Fitting an antibody to a charged and aromatic cupin surface

A surface that mixes charges with aromatic rings is awkward to bind: covering the rings pays, but polar groups stripped of water need new partners. That was the problem on this bacterial (S)-ureidoglycine aminohydrolase cupin domain-containing protein, and the binder was an antibody Fv.

Target sequence: MNPNRKGHPLSLLKSVDTNPSFSPNESKALPERVIAGDPAFKTWAQDAAKDDLVHTGVWEATPGETRSIKGETFEFCHILSGVVEITPDAGDTVTYRAGDSFVMKPGFTGVWKTIETVRKIYVTVG

Starting design: VH: QVQLQESGAELMKPGASVKLSCKTSGYTTDETPFEWLKQRPGHGLEWVGEIFPKKGSIKYNEKFKGRATFTADTSSNMAYMQLSSLTTEDSAIYYCARFTLEHGRAFSYWGQGTSVTVSS VL: DIVMTQSPSSLSVSAGEKVTLSCKSSQSVLPDMDGRYMLAWYQQKPGQAPKLLIYGARYRASGVPDRFTGSGSGTDFTLTISSVQAEDLAVYYCQNYDQDSYTFGAGTKLELK

Modelled complex:
Amino acid sequence: MNPNRKGHPLSLLKSVDTNPSFSPNESKALPERVIAGDPAFKTWAQDAAKDDLVHTGVWEATPGETRSIKGETFEFCHILSGVVEITPDAGDTVTYRAGDSFVMKPGFTGVWKTIETVRKIYVTVG
Amino acid sequence: QVQLQESGAELMKPGASVKLSCKTSGYTTDETPFEWLKQRPGHGLEWVGEIFPKKGSIKYNEKFKGRATFTADTSSNMAYMQLSSLTTEDSAIYYCARFTLEHGRAFSYWGQGTSVTVSS
Amino acid sequence: DIVMTQSPSSLSVSAGEKVTLSCKSSQSVLPDMDGRYMLAWYQQKPGQAPKLLIYGARYRASGVPDRFTGSGSGTDFTLTISSVQAEDLAVYYCQNYDQDSYTFGAGTKLELK
Repeated sequence: MNPNRKGHPLSLLKSVDTNPSFSPNESKALPERVIAGDPAFKTWAQDAAKDDLVHTGVWEATPGETRSIKGETFEFCHILSGVVEITPDAGDTVTYRAGDSFVMKPGFTGVWKTIETVRKIYVTVG
Repeated sequence: QVQLQESGAELMKPGASVKLSCKTSGYTTDETPFEWLKQRPGHGLEWVGEIFPKKGSIKYNEKFKGRATFTADTSSNMAYMQLSSLTTEDSAIYYCARFTLEHGRAFSYWGQGTSVTVSS
Repeated sequence: DIVMTQSPSSLSVSAGEKVTLSCKSSQSVLPDMDGRYMLAWYQQKPGQAPKLLIYGARYRASGVPDRFTGSGSGTDFTLTISSVQAEDLAVYYCQNYDQDSYTFGAGTKLELK
């Protein structure tokens, strides 16, 4: 009997591929969220756990400025490359670069401004 | 509380035009378009189109292009849909709706609906 | 055009039962910039406007009881009601909300025995 619901062998240790070769899901921002530029997004979803509550993958954004609204989602981000400026609605702008990490907690609202094409590892909960 | 208040029921004859209204009241955090939807018994829900007064943009579902016209009055938070050349197929409940940026374009708020009846 | 197919068309159950409603898309439902599938569920009680239950395929709108759970990906999505209550009598609609293809399913009517 296969113990995996999707017919794959179960693995409890899984690497995250930070330079994936498989095709990403590509998207554009909701026009109402765009403040400046014409950013494009790529998502390489790589893992889901805890009954789809926890998602892990790699995400990329080209230069542009968008509203960032987390709602009920917690997100951890680790920047692999590029430059982003994040301005909370109730705070000062912070610049993040390769090697930097941060969290956006539930209820976060602000501005995500990609200065140089940014790639990140993300983990979302909720 | 955000509320969408729609105009009252309309009894129309074929070939006429009708103008429906939608007003936003209450506190909102983000400005988003007014969305219009049609619901006939047995045909479910159908998107008619939208007007975004802040950016001056209008989009129509191709099925209604040329027959539906959207306008807005930003000073009063009002949006309007005019539907021309009415037929009995236009008999429906028409909703206005709006989304929040958190919900993407999923429709967060709905008016109570305006019944339009077209009969000869 | 994208077609959203809901099944069953109607369902009659007893209070307290678990129900699962199906929504299938003729094409993959696209993720948004946050990686969330652009799929929503609405509840429409008799004589009322639709009410948003689920957005992003799995996220409950504010005030929606936790007995309502959305799931799925790609072309196959479900709405689960873990223990049906009397007030859940309604028609349930799924919707693809990609801005170029706002398309609703035909609905599933939930009736209580």

All structures and outcomes here came from computed models of the interface, not measurements. A script chose the mutations, applying each set to the working design, the best so far. Binder residues are labelled heavy or light, and all others are the target's. Numbering is sequential along each chain.

With light Pro31→Leu + light Tyr59→Ser, the binder likely ranked above the start. The leucine kept proline's contact with Asn25 and also reached Thr43. The serine gave up tyrosine's hydrogen bond to the Gly126 backbone, but light Arg36 formed one there instead. Either mutation could have been responsible, and both entered the working design.

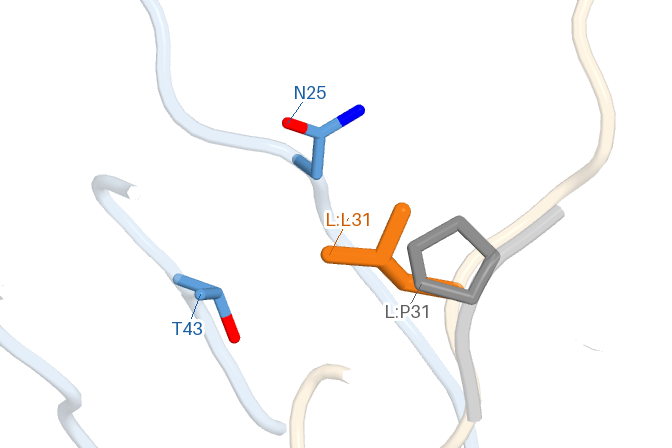
Light Pro31→Leu beside Asn25 and Thr43, with the old side chain gray, the new one orange and target residues blue. Throughout, dashed lines are the polar contacts of just the one model drawn; the description keeps to bonds found in a majority of the models.

Predicted binding after light Leu31→Gly + light Arg36→Glu + light Tyr55→Asn was far weaker. The mutant could not be placed reliably on the target. It lacked the side chains that had rested against Asn25 and Thr43 and bonded to Thr73 and Gly126, a plausible cause.

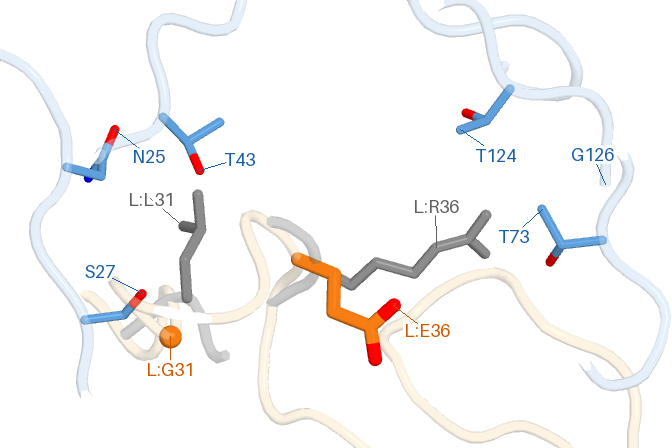
Light Arg36→Glu + light Leu31→Gly, laid onto the earlier pose near Asn25, Thr43, Thr73 and Gly126.

In this binder, heavy Gly104→Phe + light Asp34→Val + light Tyr55→Gln sharply reduced modelled binding. Again no dependable arrangement emerged. Valine could not replace the aspartate's salt bridge to Arg33, while the other positions had only grazed the target, though added bulk at heavy 104 may also have mattered.

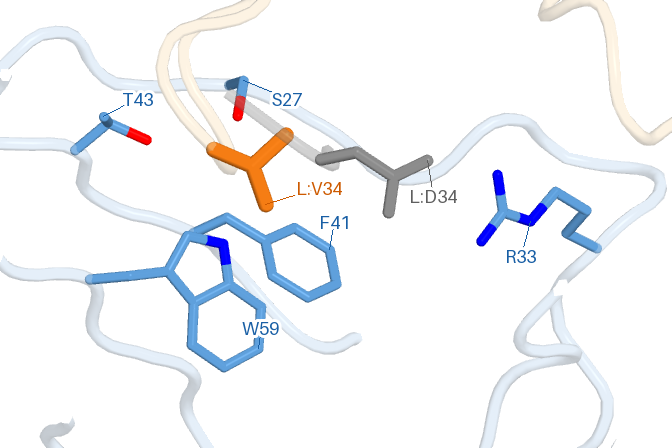
Light Asp34→Val, laid onto the earlier pose near Arg33, Phe41 and Trp59.

With heavy Leu101→Ala + light Tyr55→Asp, the binder likely ranked far below the working design. Leucine had nestled against Glu32, Arg33, Arg67 and Ile69. Alanine made only a backbone hydrogen bond to Arg33, the aspartate found no lasting partner, and the antibody shifted. Lost packing probably contributed.

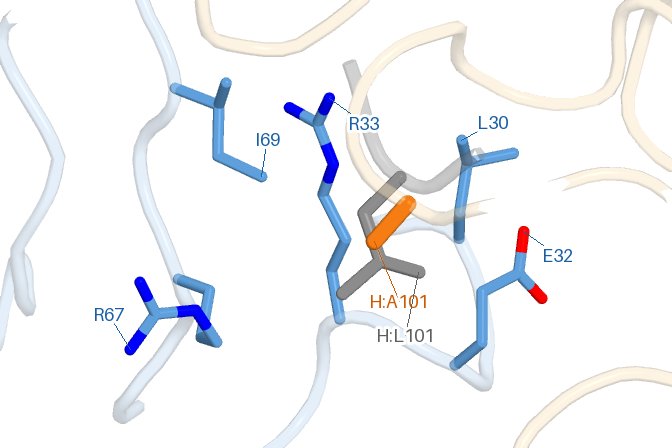
Heavy Leu101→Ala among Glu32, Arg33, Arg67 and Ile69.

Computed binding after heavy Leu101→Ile + light Ser59→Tyr was much weaker. Isoleucine, which branches closer to the backbone, kept most of leucine's contacts but missed Arg67. The restored tyrosine reclaimed Gly126 from light Arg36, and light Ser71 let go of Asp52. These modest changes did not clearly explain so large a drop.

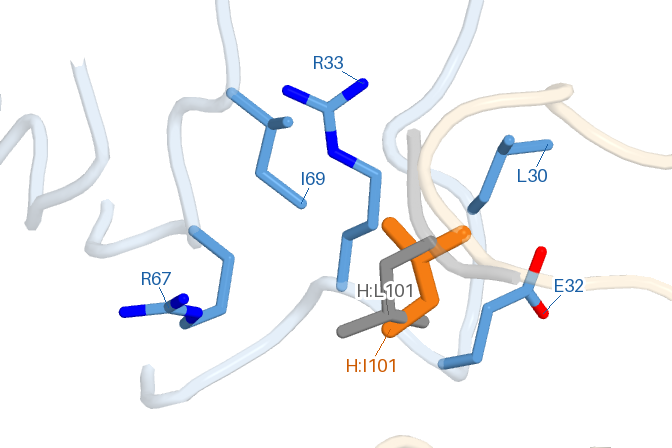
Heavy Leu101→Ile among Glu32, Arg33, Arg67 and Ile69.

Light Gly35→His boosted predicted binding. Where glycine had merely brushed Thr43, histidine lay against Trp59 and Tyr122 and hydrogen-bonded to Glu75 and Lys120, and the antibody settled into a new position. A compact ring able to donate and accept hydrogen bonds apparently suited this aromatic, charged patch. It joined the working design.

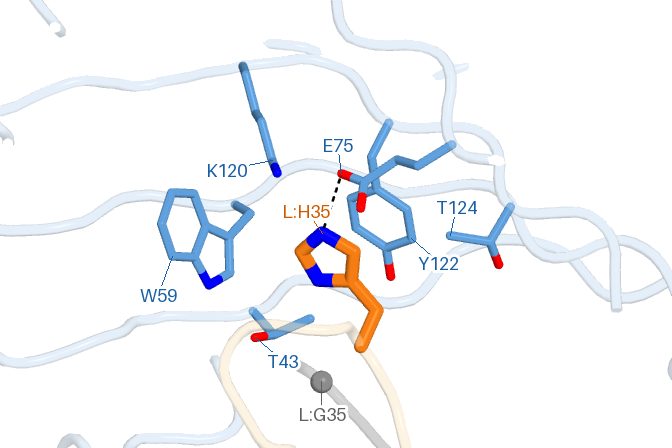
Light Gly35→His with Trp59, Glu75, Lys120 and Tyr122.

With light Met33→Gln + light His35→Phe, the binder likely ranked below the working design. In a shifted pose, glutamine bonded to the Leu30 backbone and kept Phe41, but lost methionine's contacts with Thr66, Arg67, Ser68 and Trp112. Phenylalanine still met Tyr122 but could not hydrogen-bond to Glu75 or Lys120. Either loss could have mattered.

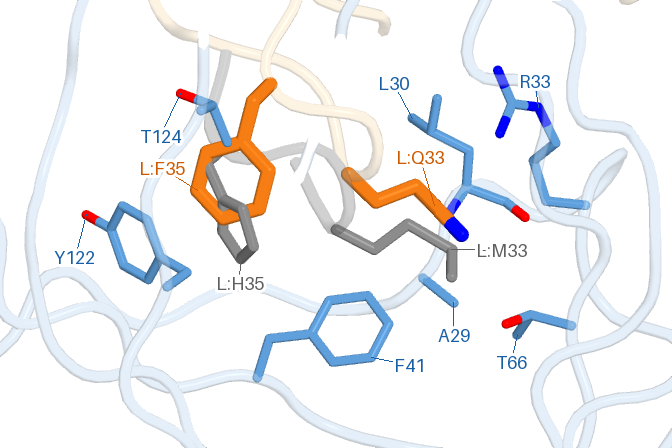
Light Met33→Gln + light His35→Phe near Leu30, Phe41, Thr66 and Tyr122.

Modelled binding after heavy Lys55→Tyr + light His35→Tyr + light Arg58→Leu was far weaker. Light Tyr35 preserved histidine's hydrogen bonds and packed more widely, while the other mutations removed hydrogen bonds to the Pro31 backbone and to His55. Those losses may have dominated, or the larger ring may have fitted less comfortably.

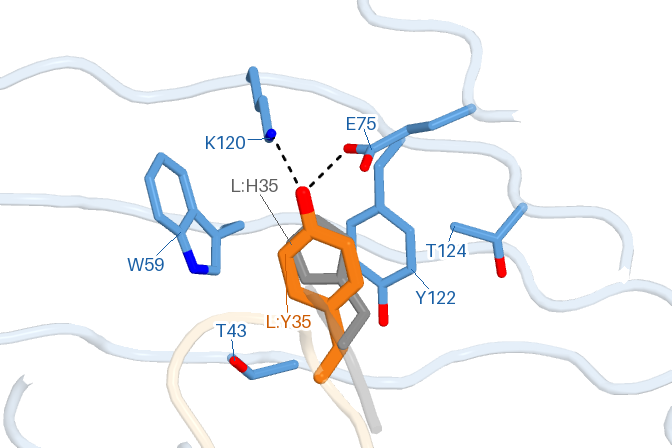
Light His35→Tyr with Trp59, Glu75, Lys120 and Tyr122.

Light Asp34→Ser + light Arg36→Ile + light Arg58→Ser greatly reduced expected binding. The prediction gave no trustworthy placement. The old side chains had formed salt bridges with Arg33 and Lys70 and hydrogen bonds with Thr73, His55 and the Lys70 backbone, suggesting that together they anchored the light chain.

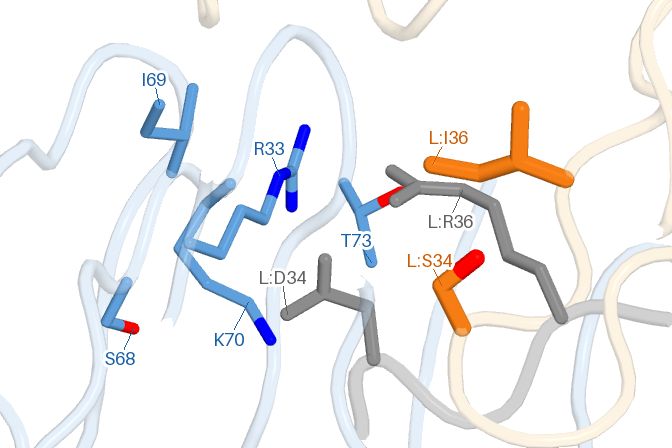
Light Asp34→Ser + light Arg36→Ile with Arg33, Lys70 and Thr73.

With light Met33→Trp, the binder likely fell below the working design. Tryptophan kept Phe41 but lay against Ala29, Leu30 and Arg33 instead of Thr66, Arg67, Ser68 and Trp112. Heavy Arg105 also lost its salt bridge to Glu32. Slender, flexible and nonpolar, methionine seemed to fit where a broad ring did not.

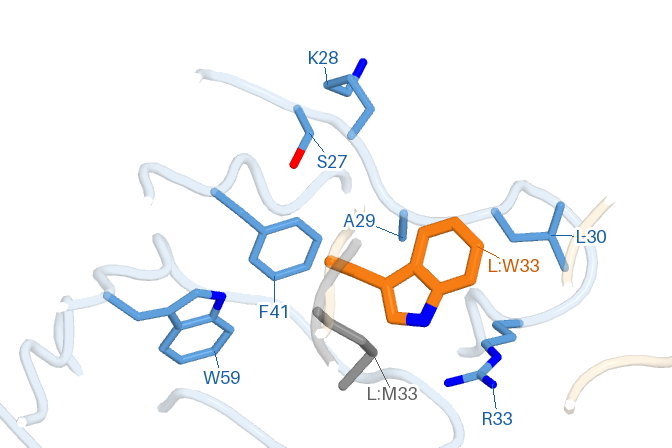
Light Met33→Trp beside Ala29, Leu30, Arg33 and Phe41.

Predicted binding after heavy Phe99→Ser + light Leu30→Gln + light Met38→Val was about the same. Serine surrendered most of the contact with Glu32, glutamine traded packing against Ser27 for a hydrogen bond to the Glu26 backbone, and the methionine had hardly been engaged. The effects may have been small or offsetting, and the mutant was not kept.

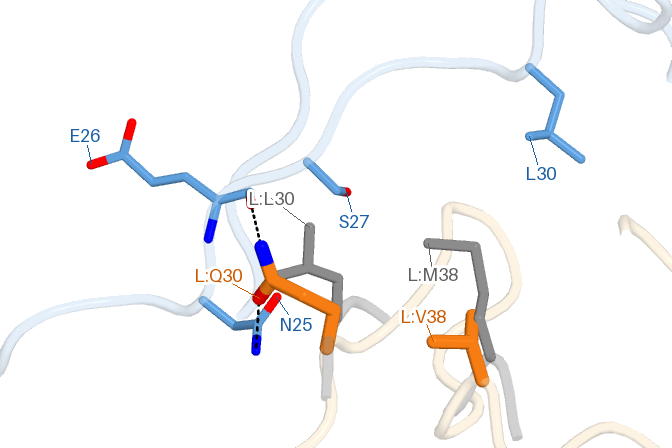
Light Leu30→Gln + light Met38→Val near the target's Glu26, Ser27 and Leu30.

In this binder, heavy Thr32→Asn + heavy Lys55→Pro + light Leu30→Tyr reduced computed binding. Tyrosine met Ser27 as leucine had, and asparagine only skimmed Glu32. Proline lost lysine's bond to the Pro31 backbone, while heavy Pro33 and heavy Phe52 came away from Glu32, so the heavy chain's hold may have loosened.

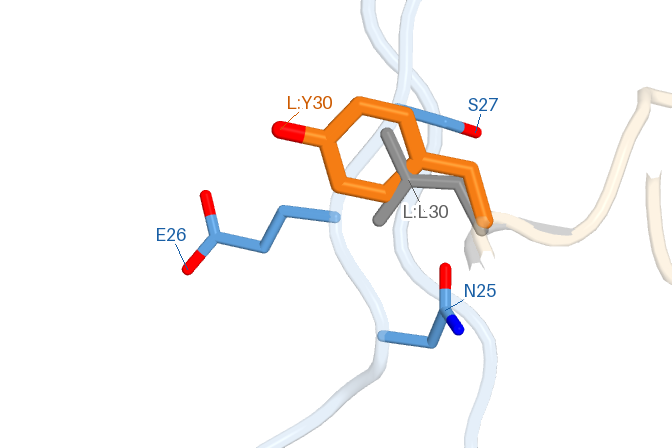
Light Leu30→Tyr beside Asn25, Glu26 and Ser27.

With light Arg36→Thr, the binder likely ranked far below the working design. Arginine had hydrogen-bonded to Thr73 and the Lys70 backbone, whereas threonine scarcely reached Thr73. Made alone, this mutation pointed to a need for a long hydrogen-bond donor, consistent with the earlier mutants carrying glutamate or isoleucine here.

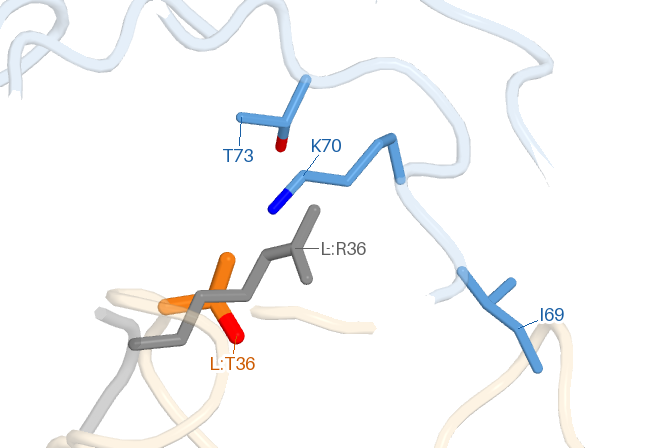
Light Arg36→Thr near Ile69, Lys70 and Thr73.

Modelled binding after heavy Pro33→Tyr + light His35→Val + light Arg36→Gly was far weaker. Tyrosine maintained proline's contact with Glu32, but valine and glycine lost the histidine's aromatic packing and the hydrogen bonds of both old side chains, and the antibody moved. The light-chain losses were the probable cause.

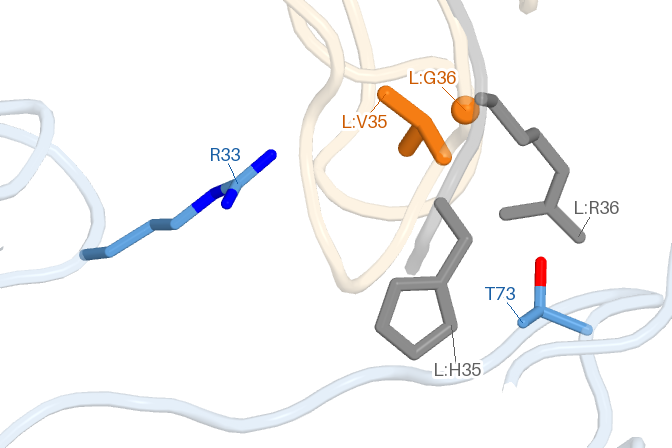
Light His35→Val + light Arg36→Gly near Arg33 and Thr73, with the old binder laid onto the new pose.

Heavy Phe52→Ser + heavy Gly104→Ser + heavy Arg105→Thr boosted predicted binding. Heavy Ser52 replaced ring packing against Glu32 with a hydrogen bond, and heavy Ser104 added one to Arg33. Threonine gave up arginine's salt bridge to Glu32 and most of its packing, but heavy Phe99 now covered Leu30 and light Gln99 engaged Ser27 and Lys28. Small hydroxyl groups may have suited this charged helix better than bulky residues, though no mutation was tested alone. All three were kept.

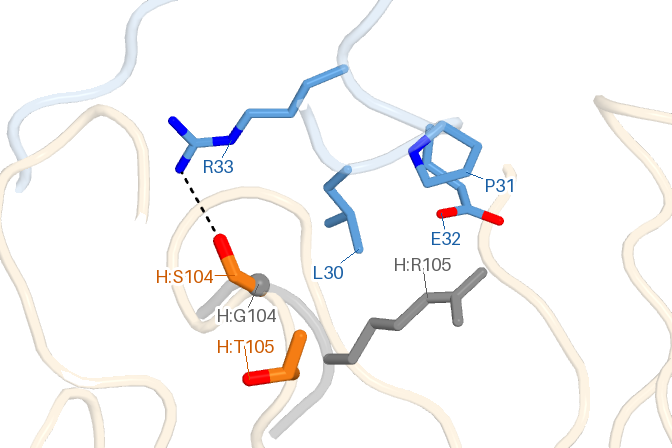
Heavy Arg105→Thr + heavy Gly104→Ser beside Leu30, Pro31, Glu32 and Arg33.

That mutant was the best overall and was predicted to bind far better than the start. It combined those heavy-chain mutations with light Pro31→Leu + light Gly35→His + light Tyr59→Ser.

Final design: VH: QVQLQESGAELMKPGASVKLSCKTSGYTTDETPFEWLKQRPGHGLEWVGEISPKKGSIKYNEKFKGRATFTADTSSNMAYMQLSSLTTEDSAIYYCARFTLEHSTAFSYWGQGTSVTVSS VL: DIVMTQSPSSLSVSAGEKVTLSCKSSQSVLLDMDHRYMLAWYQQKPGQAPKLLIYGARSRASGVPDRFTGSGSGTDFTLTISSVQAEDLAVYYCQNYDQDSYTFGAGTKLELK

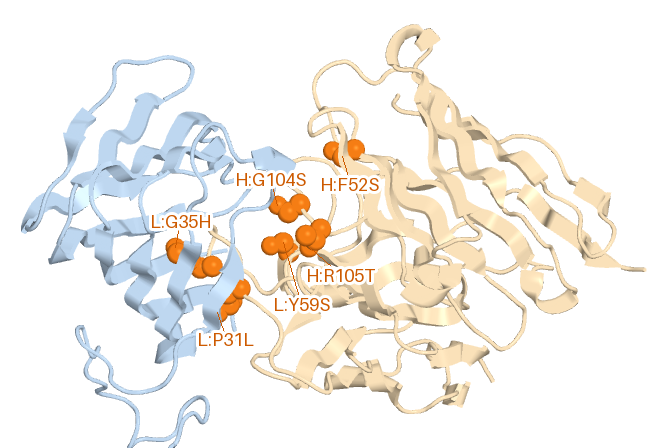
The final complex, with the target pale blue, the binder pale orange and side chains that differ from the start as orange spheres.

The predictions favored an interface built around the first light-chain binding loop. The clearest evidence supported flexible, nonpolar methionine at light 33 against Phe41, Thr66 and Ser68; histidine's compact polar ring at light 35 among Trp59, Tyr122, Glu75 and Lys120; and a long arginine at light 36 reaching Lys70 and Thr73.

Combined mutations gave less direct support to leucine at light 31 and heavy 101 for packing, aspartate at light 34 facing Arg33 and Lys70, arginine at light 58 bonding to His55, and small hydroxyl side chains at heavy 52, 104 and 105 around Glu32 and Arg33. The models argued against shortening light Arg36, putting a bulky ring at light 33, or stripping polar anchors from the light chain. They favored covering the target's nonpolar patches while giving its neighboring charges a partner.